Client: The target is rabbit gastrotropin: AFTGKFEMESEKNYDEFMKLLGLPSDVVEKSRNIKIVTEIKQDGQDFTWSHHYSGGQIMTNKFTIGKESEIQTFGGKKFKAVVNMEGGKVVANFPNYQHTSEIKGDKLVEVSSIGGVTYERVSKRLA

The starting antibody Fv is: VH: QVQLQESGPGLVKPSQTLSLTCSFSGFSFTKLAGAIGWIRQPSGKGLEWLAYIDSMDEKEYNPSLKSRLTISKDTSKNQVSLKITSVTAADTAVYFCARMFFQLAGYWGQGTLVTVSS VL: DIQMTQSTSSLSASVGDRVTITCRASQRVNFQLAWYQQKPGKAVKLLIYFLFQRLSGVPSRFSGSGSGTDYTLTISSLQQEDFATYFCQQHFKLPLTFGQGTKLEIK

Where do they meet?

Consultant: The site spans the target's helical stretch and adjoining loop from L20 to K30, a strand at Q57 to M59, and the turn from Q72 to K78, with N96 and I114 alongside. Binder residues carry HC or LC, for heavy or light chain, and numbering is sequential along each. All structures and binding effects here are predictions and may be mistaken.

Client: Do HC M56L, LC Q32L and LC F52S together strengthen the binder's hold?

Consultant: Yes, predicted binding strengthens greatly. In CDR-L1, LC L32 rests against target G76, where glutamine only grazed M59. HC L56 trades target F79 and P95 for N96, and LC S52 has no steady contact. LC F31 and LC F50 gain target F74, and HC E58 pairs with target K77. Leucine may suit the glycine-rich turn, but no single replacement can take the credit. All three carry forward.

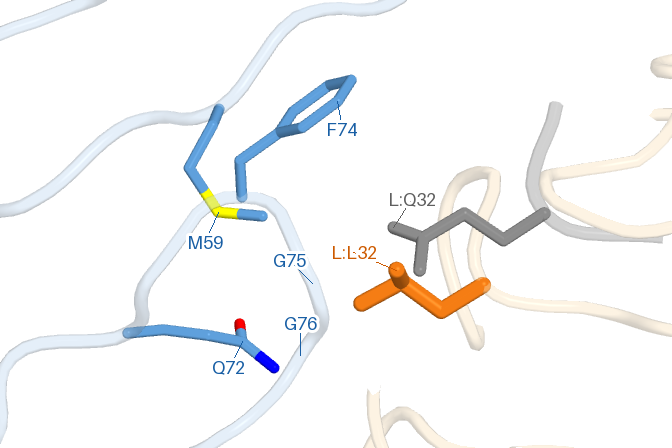
LC Q32L is shown near target M59, F74 and G76, with the old side chain gray, the new one orange and the target blue. The close-ups each come from a single predicted structure, whose polar contacts are dashed; the text follows the consensus of the predictions, so the two can differ.

Client: Which way does binding move with LC L32F?

Consultant: Downward, in the prediction. The ring reaches beyond target G76 to Q72, F74 and G75, but LC H91 loses its hydrogen bond to target G75, LC F31 leaves F74, and the HC E58 salt bridge goes. The extra bulk probably displaces its neighbours.

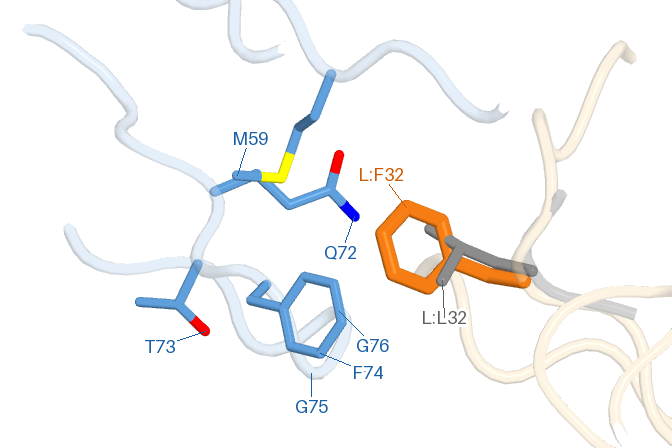
LC L32F is shown with target M59 and Q72 to G76.

Client: Do HC G34V, HC Q103N and LC F50Y leave the target bound more firmly than the best design so far does?

Consultant: No, far less firmly, as modelled. HC N103 only brushes target K77, which glutamine lay against. LC Y50 keeps target F74 but loses G75, and HC V34 makes little contact, like glycine. This candidate cannot separate their effects.

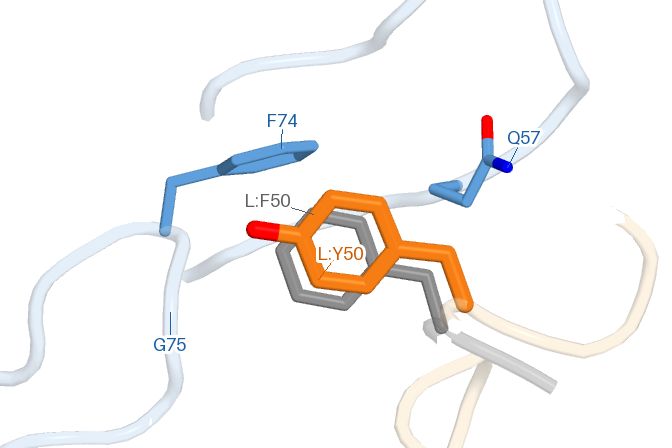
LC F50Y is shown with target Q57, F74 and G75.

Client: Does the LC L55H candidate retain less affinity?

Consultant: Yes, it is predicted to retain less. This CDR-L2 leucine skims target D26, V27 and K30. Histidine adds a backbone hydrogen bond to K30, but neighbouring LC S56 loses its own to target D26.

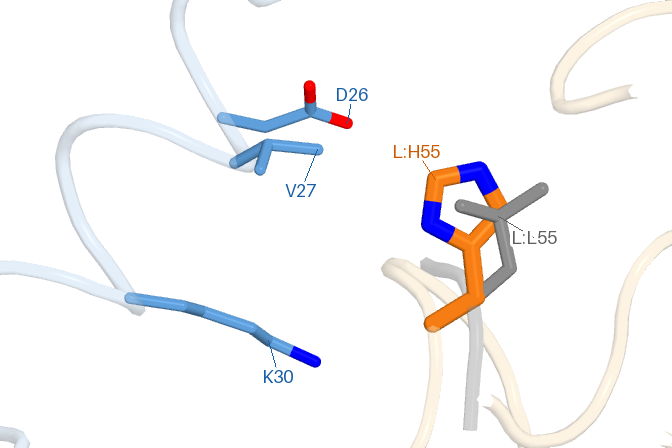
LC L55H is shown with target D26, V27 and K30.

Client: Would LC L55S be a gain or a loss?

Consultant: A predicted loss. Serine only grazes target K30, and the bond from LC S56 to target D26 disappears again. Since both polar replacements share that cost, leucine may help position the loop.

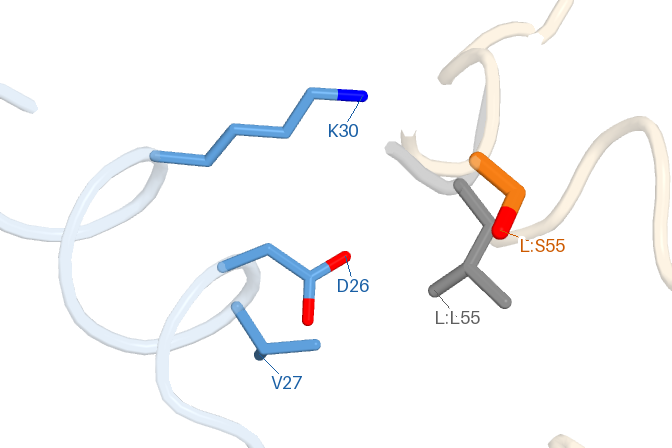
LC L55S appears beside target D26, V27 and K30.

Client: Is binding lost with LC F92H?

Consultant: No, a slight gain is predicted. This CDR-L3 position keeps its backbone hydrogen bonds to target Q72 and K78, while histidine adds a side-chain bond to Q72, which phenylalanine merely leaned on. A polar ring plausibly suits that amide better. The replacement is kept.

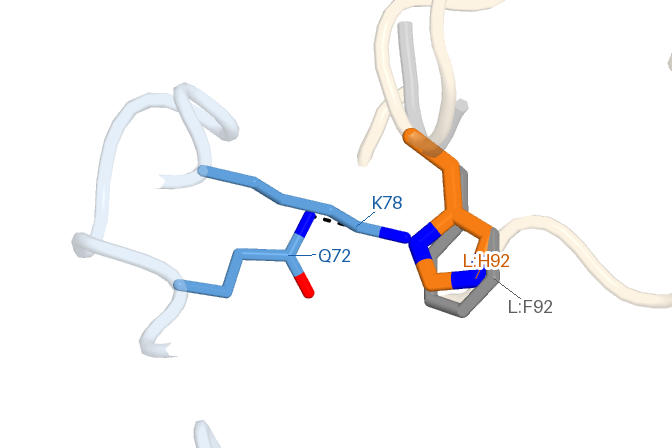
LC F92H is shown with target Q72 and K78.

Client: Does restoring phenylalanine with LC S52F strengthen the hold?

Consultant: No, predicted binding stays roughly where it was. The ring meets target G55 and Q57, where serine had no steady partner, while HC L56 loses target N96. Serine stays.

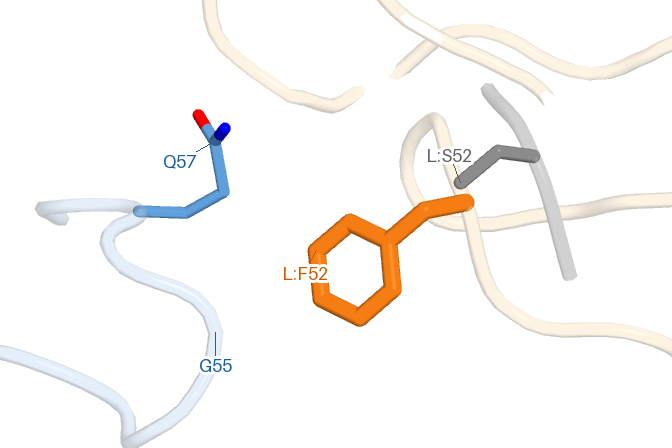
LC S52F is shown with target G55 and Q57.

Client: In which direction does HC K31G move binding?

Consultant: Slightly upward, by prediction. The CDR-H1 lysine hardly reaches target K19, and glycine only skims L20 to G22. However, HC L32 gains a backbone-to-backbone hydrogen bond with target L20, and HC A33 settles against L21. Glycine may let the loop fit closer. This becomes the best design so far.

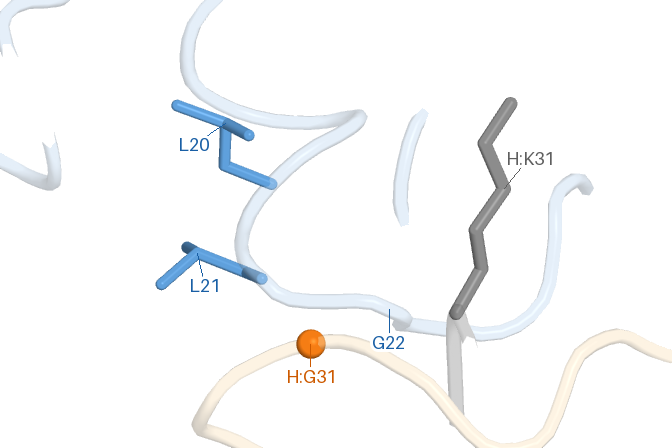
HC K31G is shown near target L20, L21 and G22, with the old binder laid onto the new pose.

Client: On that background, does LC S52F leave the target more firmly bound?

Consultant: No, about as firmly, in the model. Phenylalanine now only brushes target G55 and Q57, so this position seems to contribute little. Serine stays again.

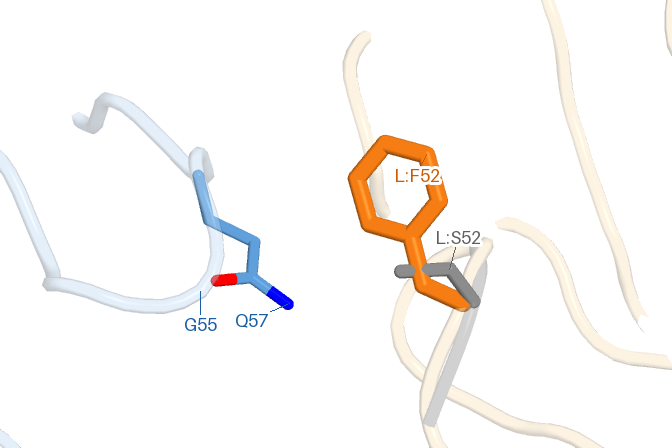
LC S52F appears beside target G55 and Q57.

Client: Does LC Q53N retain less affinity than the best design so far?

Consultant: No, its predicted affinity is about the same. Asparagine lies against target K30, where glutamine grazed K30 and Q57, while LC F31 loses target F74. It is not adopted.

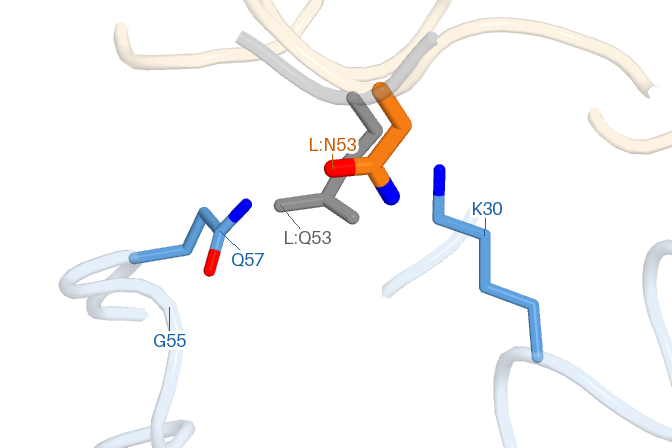
LC Q53N is shown with target K30, G55 and Q57.

Client: Would LC Y49D be a gain or a loss?

Consultant: A loss, as computed. This framework tyrosine lightly touches target V27 and K30. Aspartate forms a salt bridge with K30, but the hydrogen bonds from HC L32 to target L20 and LC N30 to target I58 vanish. The charge pair may not repay the cost of shedding water and removing the ring.

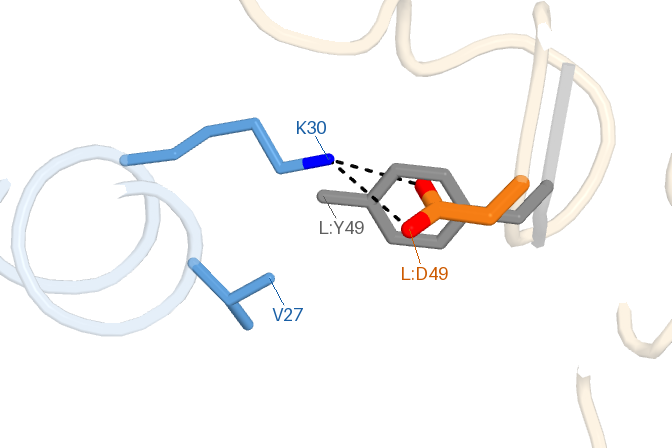
LC Y49D is shown with target V27 and K30.

Client: Is binding lost with HC G31M?

Consultant: No, it is predicted to be preserved. Methionine makes fuller contact than glycine, at target K19 and G22. The backbone bonds shift: HC A33 takes over target L20 from HC L32 and releases L21. These changes may cancel, and glycine remains.

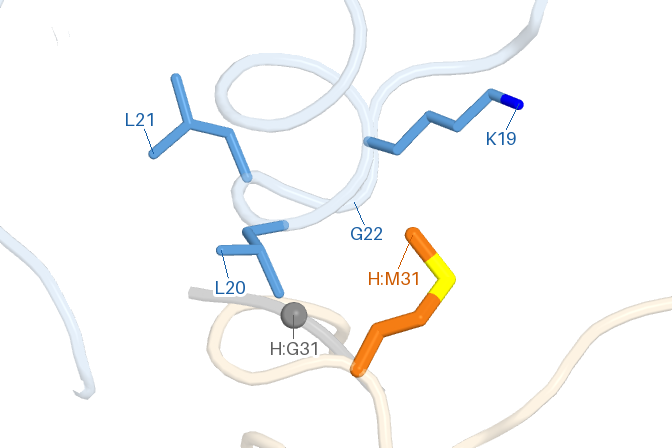
HC G31M is shown with target K19 to G22.

Client: Does HC Q103N alone strengthen the hold?

Consultant: No, predicted binding gets much weaker. One methylene shorter, this CDR-H3 side chain no longer lies along target K77 and only skims G75 to K77. LC H91 and LC H92 also lose hydrogen bonds to target G75 and K78, respectively. Glutamine's reach seems to seat this turn. The replacement could account for the earlier triple's decline, though that does not clear the other two.

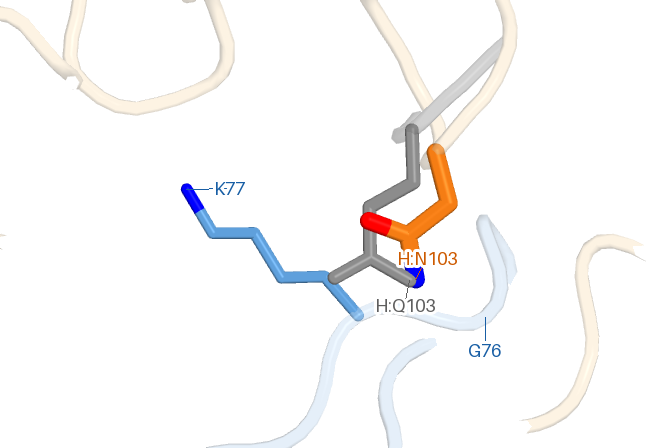
HC Q103N is shown with target G76 and K77.

Client: Which way does binding go with LC N30G?

Consultant: Downward, in the model. The CDR-L1 asparagine hydrogen-bonds to the backbone of target I58, whereas glycine makes no lasting contact. That probably removes an anchor on the strand.

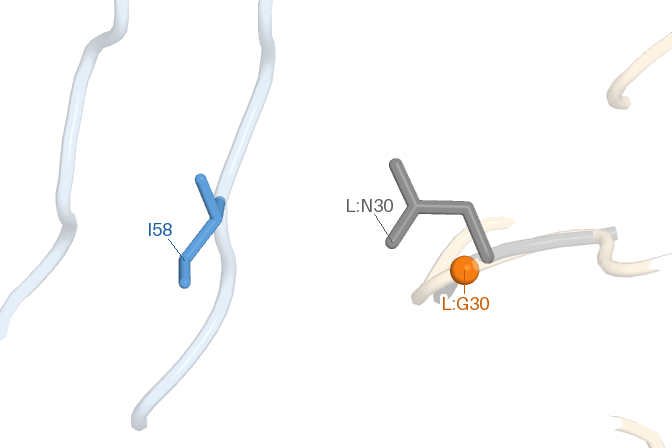
LC N30G is shown with target I58.

Client: Does HC F102A leave the target held more firmly?

Consultant: No, far less firmly, by prediction. The CDR-H3 phenylalanine spans target L23 and G75, while alanine reaches only G75. HC Y107 also loses target P24, and LC H92 its bond to target K78. The ring likely fills a hydrophobic space between the two sides of the site.

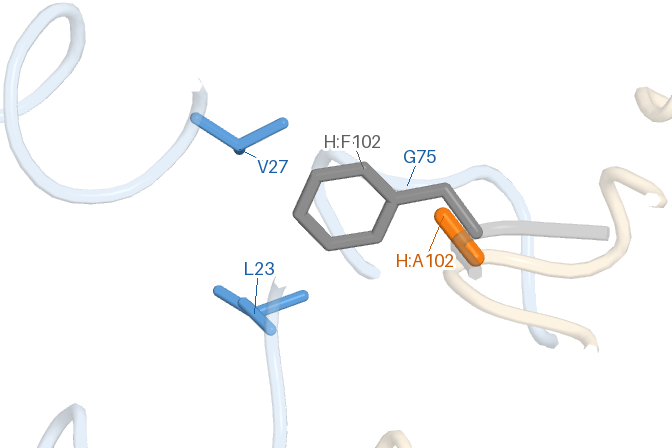
HC F102A is shown with target L23, V27 and G75.

Client: Does the HC L56G candidate retain less affinity?

Consultant: No, about the same is expected. CDR-H2 gives up leucine's contact with target N96, while HC E58 gains a salt bridge to target K77, perhaps compensating. Leucine stays.

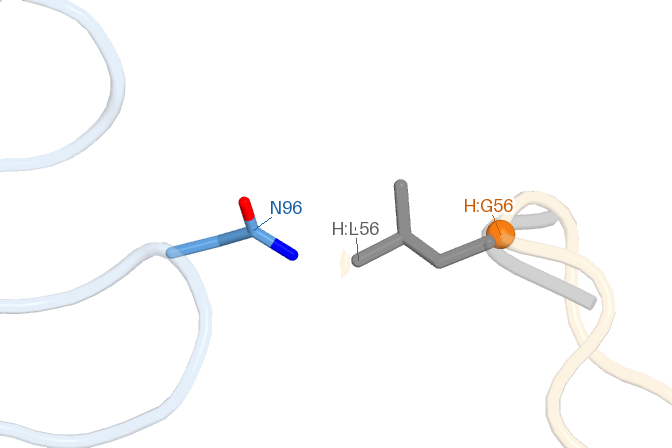
HC L56G is shown with target N96.

Client: Which candidate ranks best overall?

Consultant: The one combining HC K31G and M56L with LC Q32L, F52S and F92H. It is predicted to bind far better than the start, with a confidently modelled interface.

Its sequence is: VH: QVQLQESGPGLVKPSQTLSLTCSFSGFSFTGLAGAIGWIRQPSGKGLEWLAYIDSLDEKEYNPSLKSRLTISKDTSKNQVSLKITSVTAADTAVYFCARMFFQLAGYWGQGTLVTVSS VL: DIQMTQSTSSLSASVGDRVTITCRASQRVNFLLAWYQQKPGKAVKLLIYFLSQRLSGVPSRFSGSGSGTDYTLTISSLQQEDFATYFCQQHHKLPLTFGQGTKLEIK

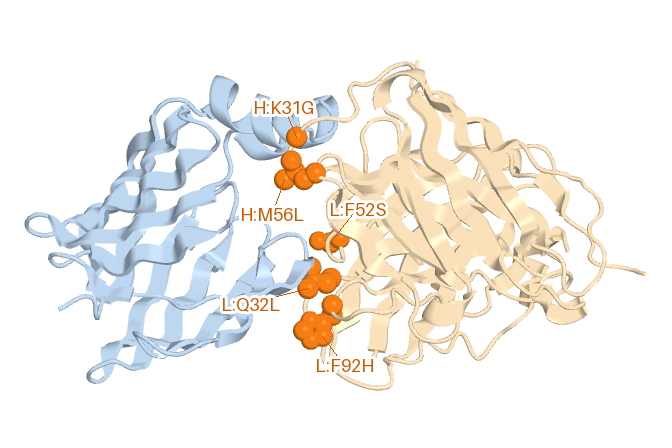
The final complex is shown with the target pale blue, the binder pale orange and side chains that differ from the start as orange spheres.

Client: What does this target want from a binder?

Consultant: The predictions favor a large hydrophobic ring at HC 102, between target L23 and G75, and glutamine's full length at HC 103, against target K77. Shortening either is especially costly. They also favor leucine over phenylalanine at LC 32, asparagine at LC 30 for the target's I58 backbone, leucine at LC 55, tyrosine at LC 49 and, slightly, a hydrogen-bonding histidine at LC 92.

CDR-H1 holds target L20 and L21 through its backbone, with glycine or methionine acceptable at HC 31. HC 56, LC 52 and LC 53 tolerate the replacements tried. Avoid polar replacements at LC 55, and be wary of adding bulk or a salt bridge at the expense of existing hydrogen bonds.